The target is the ethyl tert-butyl ether degradation protein EthD from Cyanobacteriota, possibly a single domain of it.

Target sequence: MMIKFVYCIRKRADLSDEEFHTYWREKHEAFIRTLTKTLRAKKYIQSHTINTPINAELVRGRGLDTPAYDGVTEIWWESMEDFLASVNSPEGMEAAQRYIAGRCKLC

Starting nanobody (VHH), numbered sequentially along the chain: QVQLQESGGGLVQPGGSLRLSCAASGSSISGYVMGWYRQAPGKQRELVAAISTGGTTLYADSVKGRFTISRDNAKNTVYLQMNSLKPEDTAVYYCTALDLATMEYYWGQGTQVTVSS

Computed backbone of the complex, before any changes:
């Protein structure tokens, strides 16, 4: 049974939108391609929030008290067993720590 | 954020049994992947067993059929039942917790298990 990890992202307040999306798309992506191999992830998607006036309208119309996220990361594994094997391997633990470090630069 | 304290280690004869406990504090373990690792002198630390938030388990080949990992979220505790112990199981055993929200790993201080005649 395939599983998906979903992470919703808010950029650091001191980053411009352009800085955040450029770093995430261009510099962080190379790390994530390596991560796919090391963590045995089957699929990885970055969804970048489009900056439009509709975002605020959707938040208000739904009665939400927080703004839209700046992006979403989705990562798939073939099974929970594969996920457990990957995050409990020495290489996977190192990759996960590098992911945390990269996330700290964005969030 | 979570603190882990192992207990239940000791000296046991080959063929014997031990039950290790890992008491967690600071956070509920319900959101964590829990695990046991071991490290023998001069060897790399290796996975023994892991258990997901939903109860899916993974075992090292060397312990399958002999060891059982379990979790009791109400007691905030993870266990490792170790049966049919062998001298090669001698190691310091570490409890681990992986926070799925942050991907941060937490480690206990370890408990010694010695299997000897």
């Amino acid at each position: 049974m395939m599983i998906k990890f979903v992470y919703c992202i808010r950029k650091r307040a001191d980053l411009s939108d352009e800085e955040f999306h450029t770093y995430w798309r261009e510099k962080h992506e190379a790390f994530i391609r390596t991560l796919t191999k090391t963590l045995r992830a089957k699929k990885y998607i970055q969804s970048h929030t489009i900056n439009t006036p509709i975002n605020a309208e959707l938040v208000r119309g739904r009665g939400l008290d927080t703004p839209a996220y700046d992006g979403v990361t989705e990562i798939w594994w073939e099974s929970m067993e594969d996920f457990l094997a990957s995050v409990n391997s020495p290489e996977g633990m190192e990759a996960a720590q590098r992911y945390i470090a990269g996330r700290c630069k964005l969030c | 954020q979570v603190q882990l304290q192992e207990s239940g280690g000791g000296l046991v004869q080959p063929g014997g049994s031990l039950r290790l406990s890992c008491a967690a504090s600071g956070s509920s373990i319900s959101g964590y992947v829990m695990g046991w690792y071991r490290q023998a002198p001069g060897k790399q630390r290796e996975l023994v067993a892991a258990i997901s938030t939903g109860g899916t388990t993974l075992y090292a080949d060397s312990v399958k059929g002999r060891f059982t990992i379990s979790r009791d979220n109400a007691k905030n505790t993870v266990y490792l039942q170790m049966n049919s112990l062998k001298p090669e199981d001698t190691a310091v055993y570490y409890c681990t917790a992986l926070d799925l929200a942050t991907m941060e790993y937490y480690w206990g201080q370890g408990t010694q298990v010695t299997v000897s005649s």

Every structure and binding outcome here comes from prediction, and nothing was measured.

## Design 1: position 52

The replacement p.Ser52Ile changes a CDR2 serine that rests against the target's helical Met80 and Leu84. By the score, the design is level with the starting nanobody, which remains the current lead. Ile52 keeps both partners and reaches Phe83, while binder Tyr37 stops packing on target Asn88 and binder Tyr105 on target Val87. These losses may offset the added hydrophobic contact.

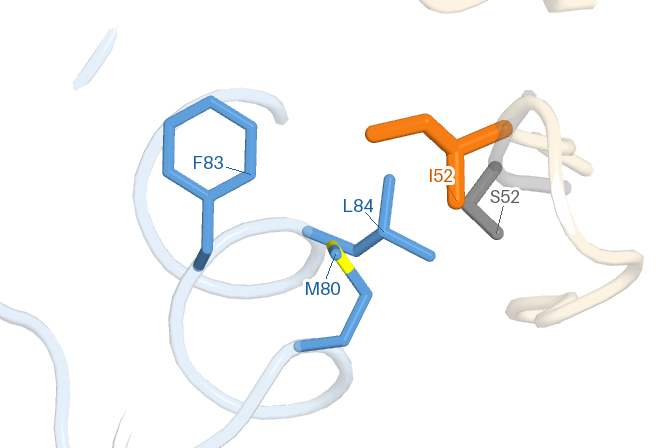
Close-up of p.Ser52Ile, with the old side chain in gray, the new one in orange, and target Met80, Phe83 and Leu84 in blue. The close-ups each come from a single predicted structure, whose polar contacts are dashed; the text follows the consensus of the predictions, so the two can differ.

## Design 2: position 105

In CDR3, p.Tyr105Leu replaces a tyrosine that hydrogen-bonds to the backbone of target Val87 and lies against Val87, Met93 and Ala96. The result is far inferior by the score and is discarded. The nanobody no longer has a reliable predicted placement. Leucine is hydrophobic but has neither the ring nor the hydroxyl, and one or both probably help anchor the loop.

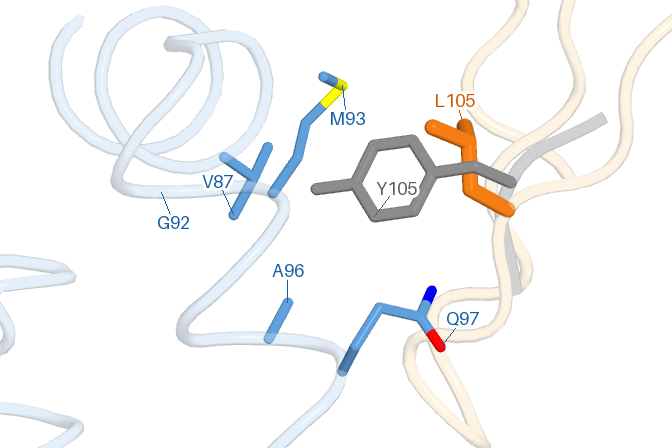
The p.Tyr105Leu site with target Val87, Gly92, Met93, Ala96 and Gln97.

## Design 3: positions 51 and 52

This design combines p.Ile51Thr + p.Ser52Ile in CDR2. Ile51 has no consistent contact with the target, while Ser52 sits against Met80 and Leu84. The pair is superior by the score and becomes the current lead.

Ile52 again adds target Phe83, and Thr51 stays out of steady contact. The backbone hydrogen bond from binder Thr102 to target Arg103 disappears, as does the packing of binder Tyr105 on Val87. Since Ile52 alone was neutral, the gain seems to need Thr51, by itself or in combination, though the contacts do not show why.

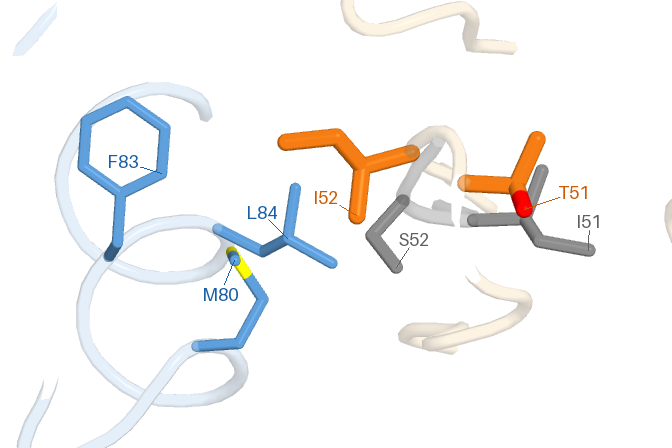
The replacements p.Ile51Thr + p.Ser52Ile with target Met80, Phe83 and Leu84.

## Design 4: position 101

With p.Ala101Arg, a long, charged side chain replaces a CDR3 alanine that only grazes Tyr7 on a target strand. The score is essentially unchanged, so the current lead stands. Arg101 finds no lasting partner on the target, which probably explains why its charge neither helps nor hurts.

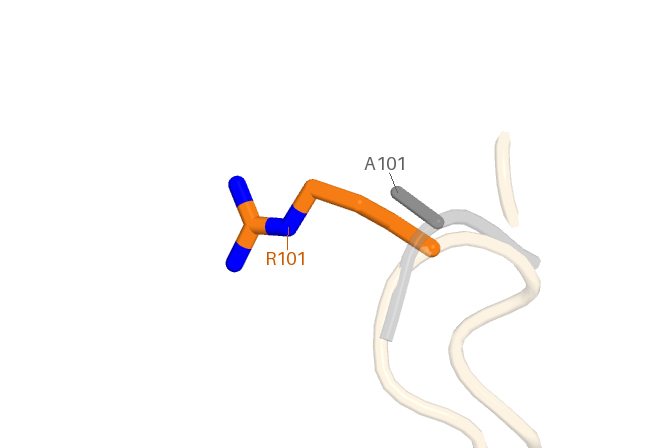
The p.Ala101Arg site, with no target residue near enough to be drawn.

## Design 5: positions 101 and 102

The replacements p.Ala101Leu + p.Thr102Gly alter neighbors in CDR3, where the alanine brushes target Tyr7 and the threonine has no regular contact. By the score this design is inferior, and it is dropped. Leu101 makes a backbone hydrogen bond to target Arg103, and Gly102 lightly touches target Ile100 and Arg103. Glycine may loosen the loop, but its effect cannot be separated from that of the leucine.

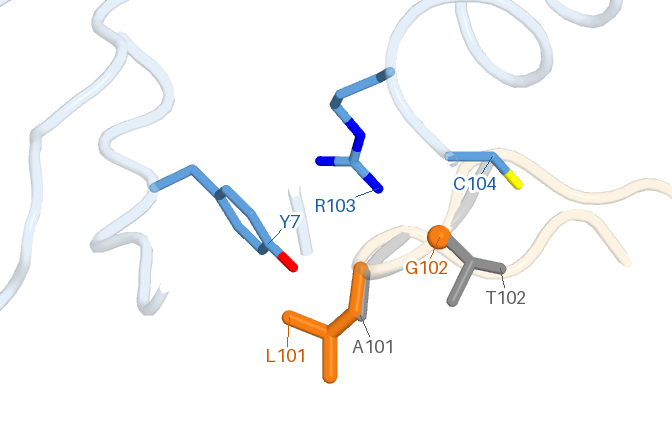
The replacements p.Ala101Leu + p.Thr102Gly with target Tyr7, Arg103 and Cys104.

## Design 6: positions 58 and 103

Next comes p.Leu58Asp + p.Met103Pro. Leu58 in CDR2 covers target Leu84 and Ala85, and Met103 in CDR3 lies against target Ala96 and Ile100. The design proves far inferior by the score and is not kept. No dependable binding arrangement is predicted. Aspartate brings a charge to a nonpolar patch, and proline restricts the backbone while shortening the side chain, so either or both could be responsible.

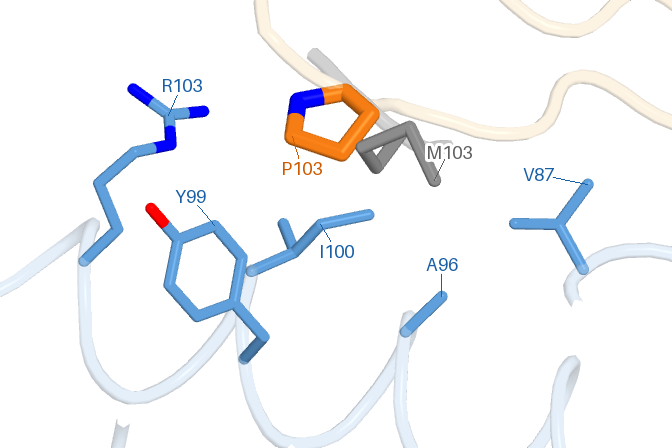
The p.Met103Pro replacement with target Val87, Ala96, Tyr99, Ile100 and Arg103.

## Design 7: position 103

On its own, p.Met103Ala trims the CDR3 methionine that meets target Ala96 and Ile100 down to a methyl group. It is inferior to the current lead by the score and is set aside. Ala103 touches Tyr99 and Ile100 but loses Ala96. It probably fills too little of the hydrophobic space beside this target helix.

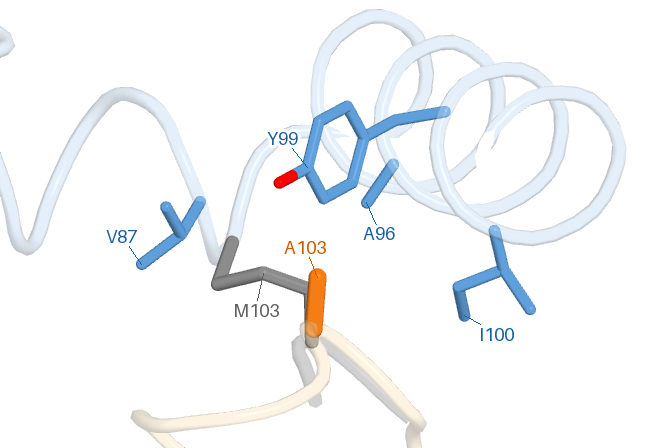
The p.Met103Ala site with target Val87, Ala96, Tyr99 and Ile100.

## Design 8: position 103

The replacement p.Met103Trp puts a large aromatic ring in place of the same methionine, beside target Ala96 and Ile100. Superior by the score, this design takes over as the current lead.

Trp103 retains both partners, extends to target Leu39, Trp77, Phe83 and Val87, and hydrogen-bonds to Tyr7. These residues come from helices and strands alike, suggesting a pocket between them. The indole appears to fill it more fully than methionine does, while also supplying a polar group for the tyrosine.

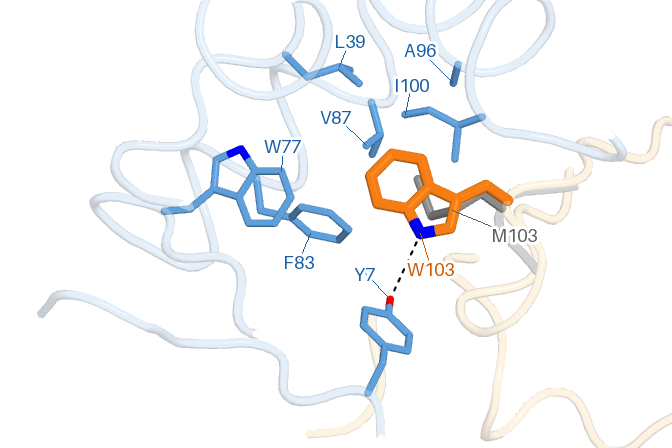
The p.Met103Trp site with target Tyr7, Leu39, Trp77, Phe83, Val87, Ala96 and Ile100.

## Design 9: position 100

In p.Leu100Lys, the outgoing CDR3 leucine packs against target Phe83 and hydrogen-bonds through its backbone to Tyr7. The design comes out inferior by the score, leaving the current lead in place. Lys100 preserves the backbone bond but exchanges Phe83 for Phe5. A charged side chain is probably a poorer match than leucine for these aromatic surroundings.

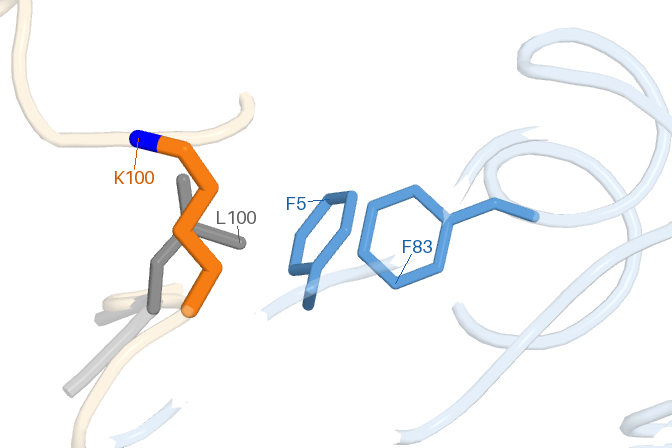
The p.Leu100Lys site with target Phe5 and Phe83.

## Design 10: position 105

The replacement p.Tyr105Gly removes a CDR3 side chain that, in the current lead, lies on target Met93, Ala96 and Gln97, with a hydrogen bond to the Val87 backbone. By the score it is far inferior, and Tyr105 stays. As with leucine, the complex cannot be modelled with confidence. Together these results suggest that the tyrosine is an anchor, without separating the roles of its ring and hydroxyl.

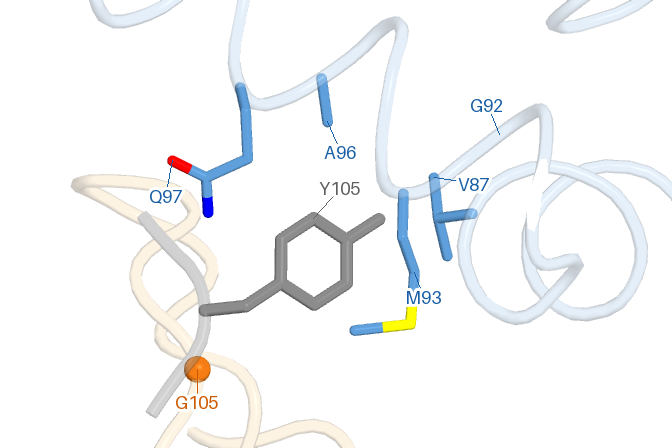
The p.Tyr105Gly site with target Val87, Gly92, Met93, Ala96 and Gln97.

## Design 11: position 98

Here p.Leu98Ile shifts the branch point of a CDR3 side chain that touches target Val87. The two designs are comparable by the score, and the current lead is retained. Ile98 makes the same contact, as might be expected from a residue of equal size and similar hydrophobicity.

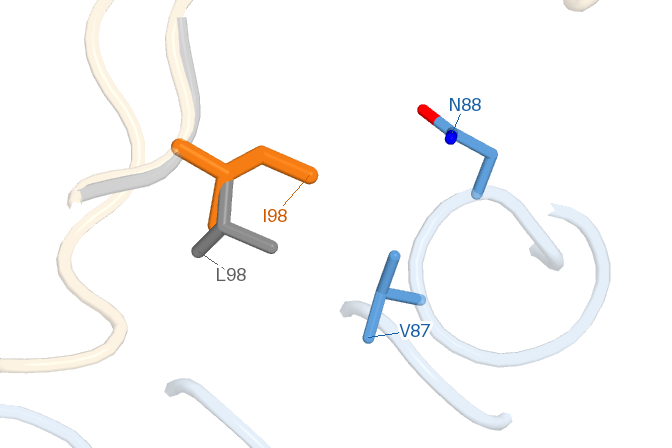
The p.Leu98Ile site with target Val87 and Asn88.

## Design 12: position 104

With p.Glu104Gln, the charge is removed from a CDR3 glutamate that just reaches target Ala101. The score hardly moves, and the replacement is not adopted. Gln104 skims target Ala101 and Lys105. The negative charge seems to contribute little, even with a lysine nearby.

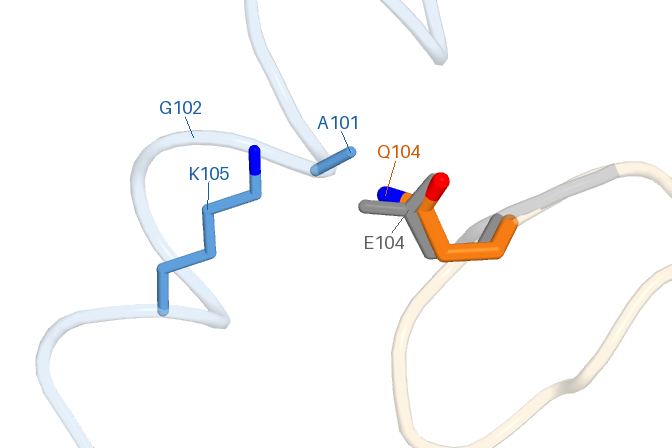
The p.Glu104Gln site with target Ala101, Gly102 and Lys105.

## Design 13: position 58

The replacement p.Leu58Phe enlarges the CDR2 residue lying over target Leu84 and Ala85. This design is inferior by the score and is not carried forward.

Phe58 keeps both contacts, but others give way. Binder Tyr37 loses its hydrogen bond to the Asn88 side chain, Ile52 leaves target Phe83, and Trp103 leaves target Leu39. The bulkier ring may nudge the nanobody out of its preferred seating.

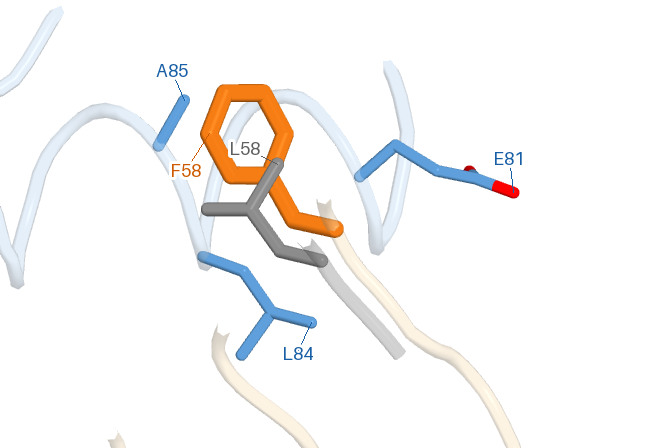
The p.Leu58Phe site with target Glu81, Leu84 and Ala85.

## Design 14: position 104

In p.Glu104Leu, a hydrophobic residue replaces the CDR3 glutamate that glances off target Ala101. The design is on a par with the current lead by the score, so Glu104 remains. Leu104 packs more fully on Ala101, to no evident benefit. With charged, polar and nonpolar residues faring alike, this position looks peripheral.

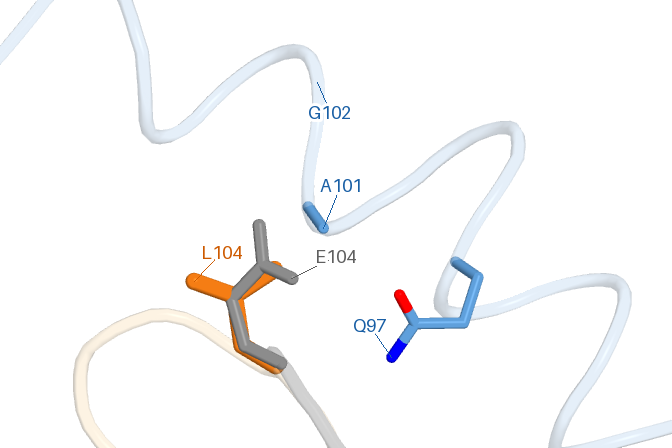
The p.Glu104Leu site with target Gln97, Ala101 and Gly102.

## Design 15: position 56

The replacement p.Thr56Trp changes a CDR2 threonine nestled against target Met80, Glu81 and Leu84. By the score there is no clear difference, and the current lead holds. Trp56 keeps only Met80, and binder Ile52 loses target Phe83. The larger ring may compensate through its contact with the methionine, but the contacts leave this uncertain.

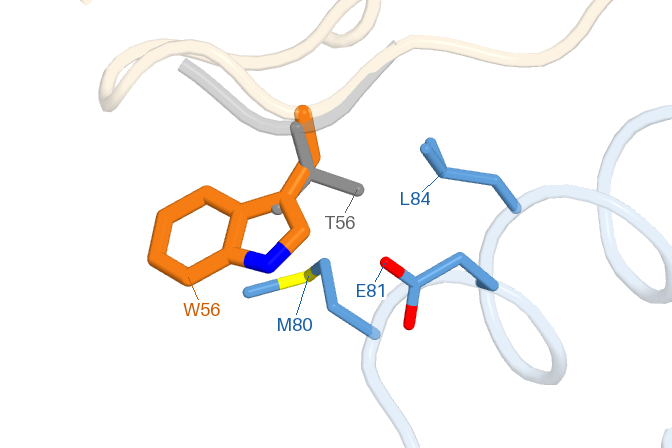
The p.Thr56Trp site with target Met80, Glu81 and Leu84.

## Design 16: positions 58 and 102

This design carries p.Leu58Arg + p.Thr102Pro. The CDR2 leucine rests on target Leu84 and Ala85, while the CDR3 threonine now grazes target Ile100, Ala101 and Gly102. Far inferior by the score, the pair is abandoned. The prediction yields no trustworthy placement. As in design 6, a charge at position 58 arrives together with a CDR3 proline, so an unsuitable side chain cannot be distinguished from a distorted loop.

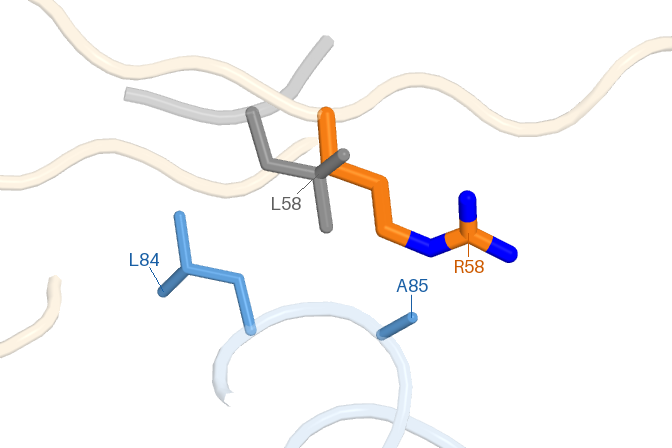
The p.Leu58Arg replacement with target Leu84 and Ala85.

## Design 17: position 98

With p.Leu98Phe, an aromatic ring replaces the CDR3 leucine that contacts target Val87. The design is superior by the score and becomes the current lead.

Phe98 still packs on Val87, and the contact changes appear at binder Trp103. That residue gains target Leu35, Ile75 and Tyr99 while releasing Phe83 and Val87. The added bulk, which isoleucine did not supply, may steer the tryptophan into a better position in its pocket.

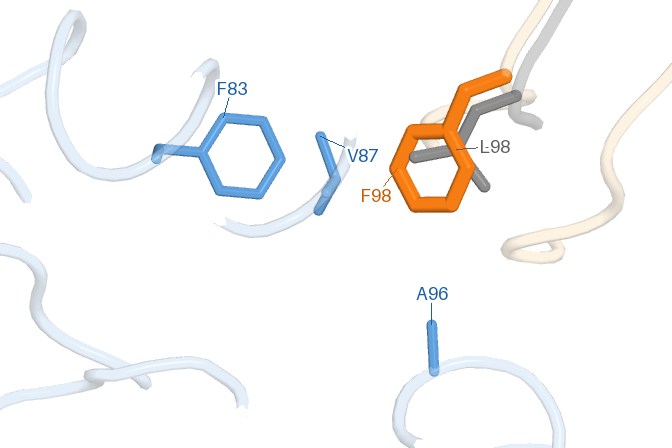
The p.Leu98Phe site with target Phe83, Val87 and Ala96.

## Design 18: position 57

The replacement p.Thr57Gln lengthens a polar CDR2 residue that has only marginal contact with target Leu84. The outcome is a tie by the score, and Thr57 is kept. Gln57 touches Leu84 just as lightly, suggesting that neither side chain contributes much to the interface.

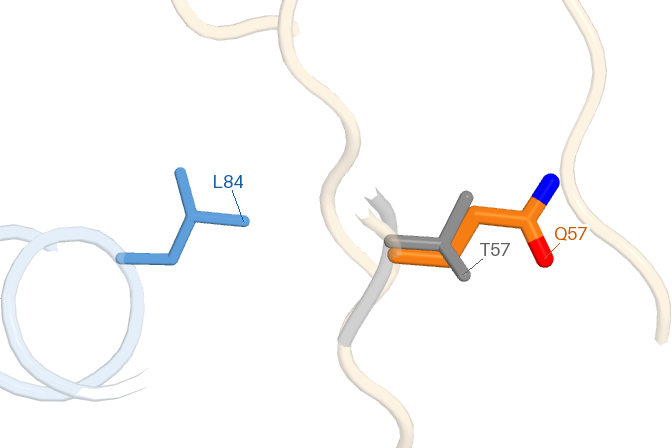
The p.Thr57Gln site with target Leu84.

## Design 19: positions 56 and 58

In CDR2, p.Thr56Ser + p.Leu58Tyr replaces the threonine on target Met80, Glu81 and Leu84 and the leucine on Leu84 and Ala85. By the score the combination is inferior, and the current lead is unchanged.

Ser56 retains only Met80, whereas Tyr58 keeps both of the leucine's partners. Binder Tyr37 loses its bond to the Asn88 side chain, and Ile52 loses target Phe83. Both losses also occurred with Phe58, which points toward the ring, although the serine may share the cost.

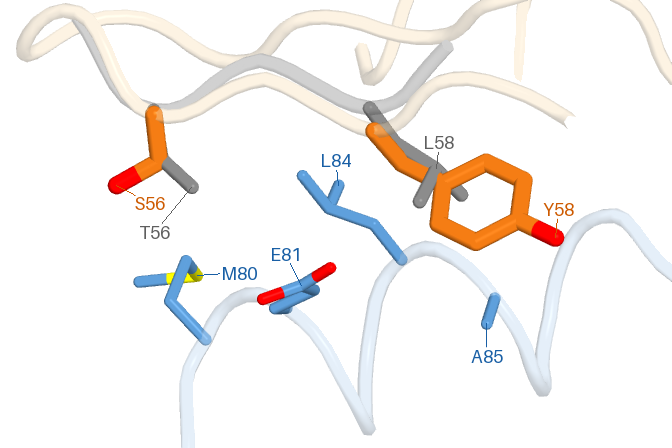
The replacements p.Thr56Ser + p.Leu58Tyr with target Met80, Glu81, Leu84 and Ala85.

## The resulting nanobody

The best overall is design 17, which carries p.Ile51Thr + p.Ser52Ile + p.Leu98Phe + p.Met103Trp. It is far superior to the starting nanobody by the score, and its interface is predicted with confidence.

Final sequence: QVQLQESGGGLVQPGGSLRLSCAASGSSISGYVMGWYRQAPGKQRELVAATITGGTTLYADSVKGRFTISRDNAKNTVYLQMNSLKPEDTAVYYCTAFDLATWEYYWGQGTQVTVSS

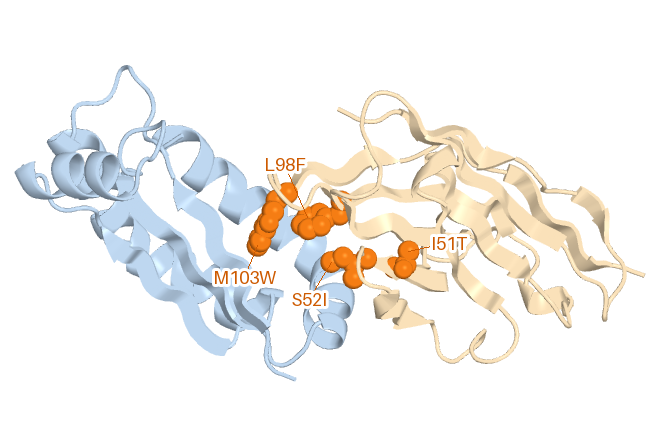
The whole final complex, with the target in pale blue, the binder in pale orange, and side chains that differ from the start as orange spheres.

## What the predictions favor against EthD

The predictions favor a largely hydrophobic interface built around CDR3. Binder position 103 does best with tryptophan, which hydrogen-bonds to target Tyr7 and sits among Leu35, Leu39, Ile75, Trp77, Ala96, Tyr99 and Ile100. Phenylalanine at 98, against target Val87, appears to support that fit. Position 105 favors tyrosine, to bond with the Val87 backbone and cover Met93 and Ala96, and position 100 favors leucine against target Phe83.

Along the target helix bearing Met80, Leu84 and Ala85, the preferred CDR2 has leucine at 58 and isoleucine at 52, the latter improving the score only alongside Thr51. Other contacts worth preserving, though never varied, are binder Val33 on Leu84, Leu47 on Asn88, Trp107 on Met93, and the hydrogen bonds from Tyr37 to Asn88.

The modelled results argue against replacing Tyr105 with smaller residues, shrinking position 103, placing lysine at 100 or putting an aromatic ring at 58. Charges at 58, proline at 102 or 103, and the Leu101 and Gly102 combination are also suspect, though each appeared only in paired replacements. Positions 56, 57, 101 and 104 tolerate the single replacements tried, but none of those improves predicted binding.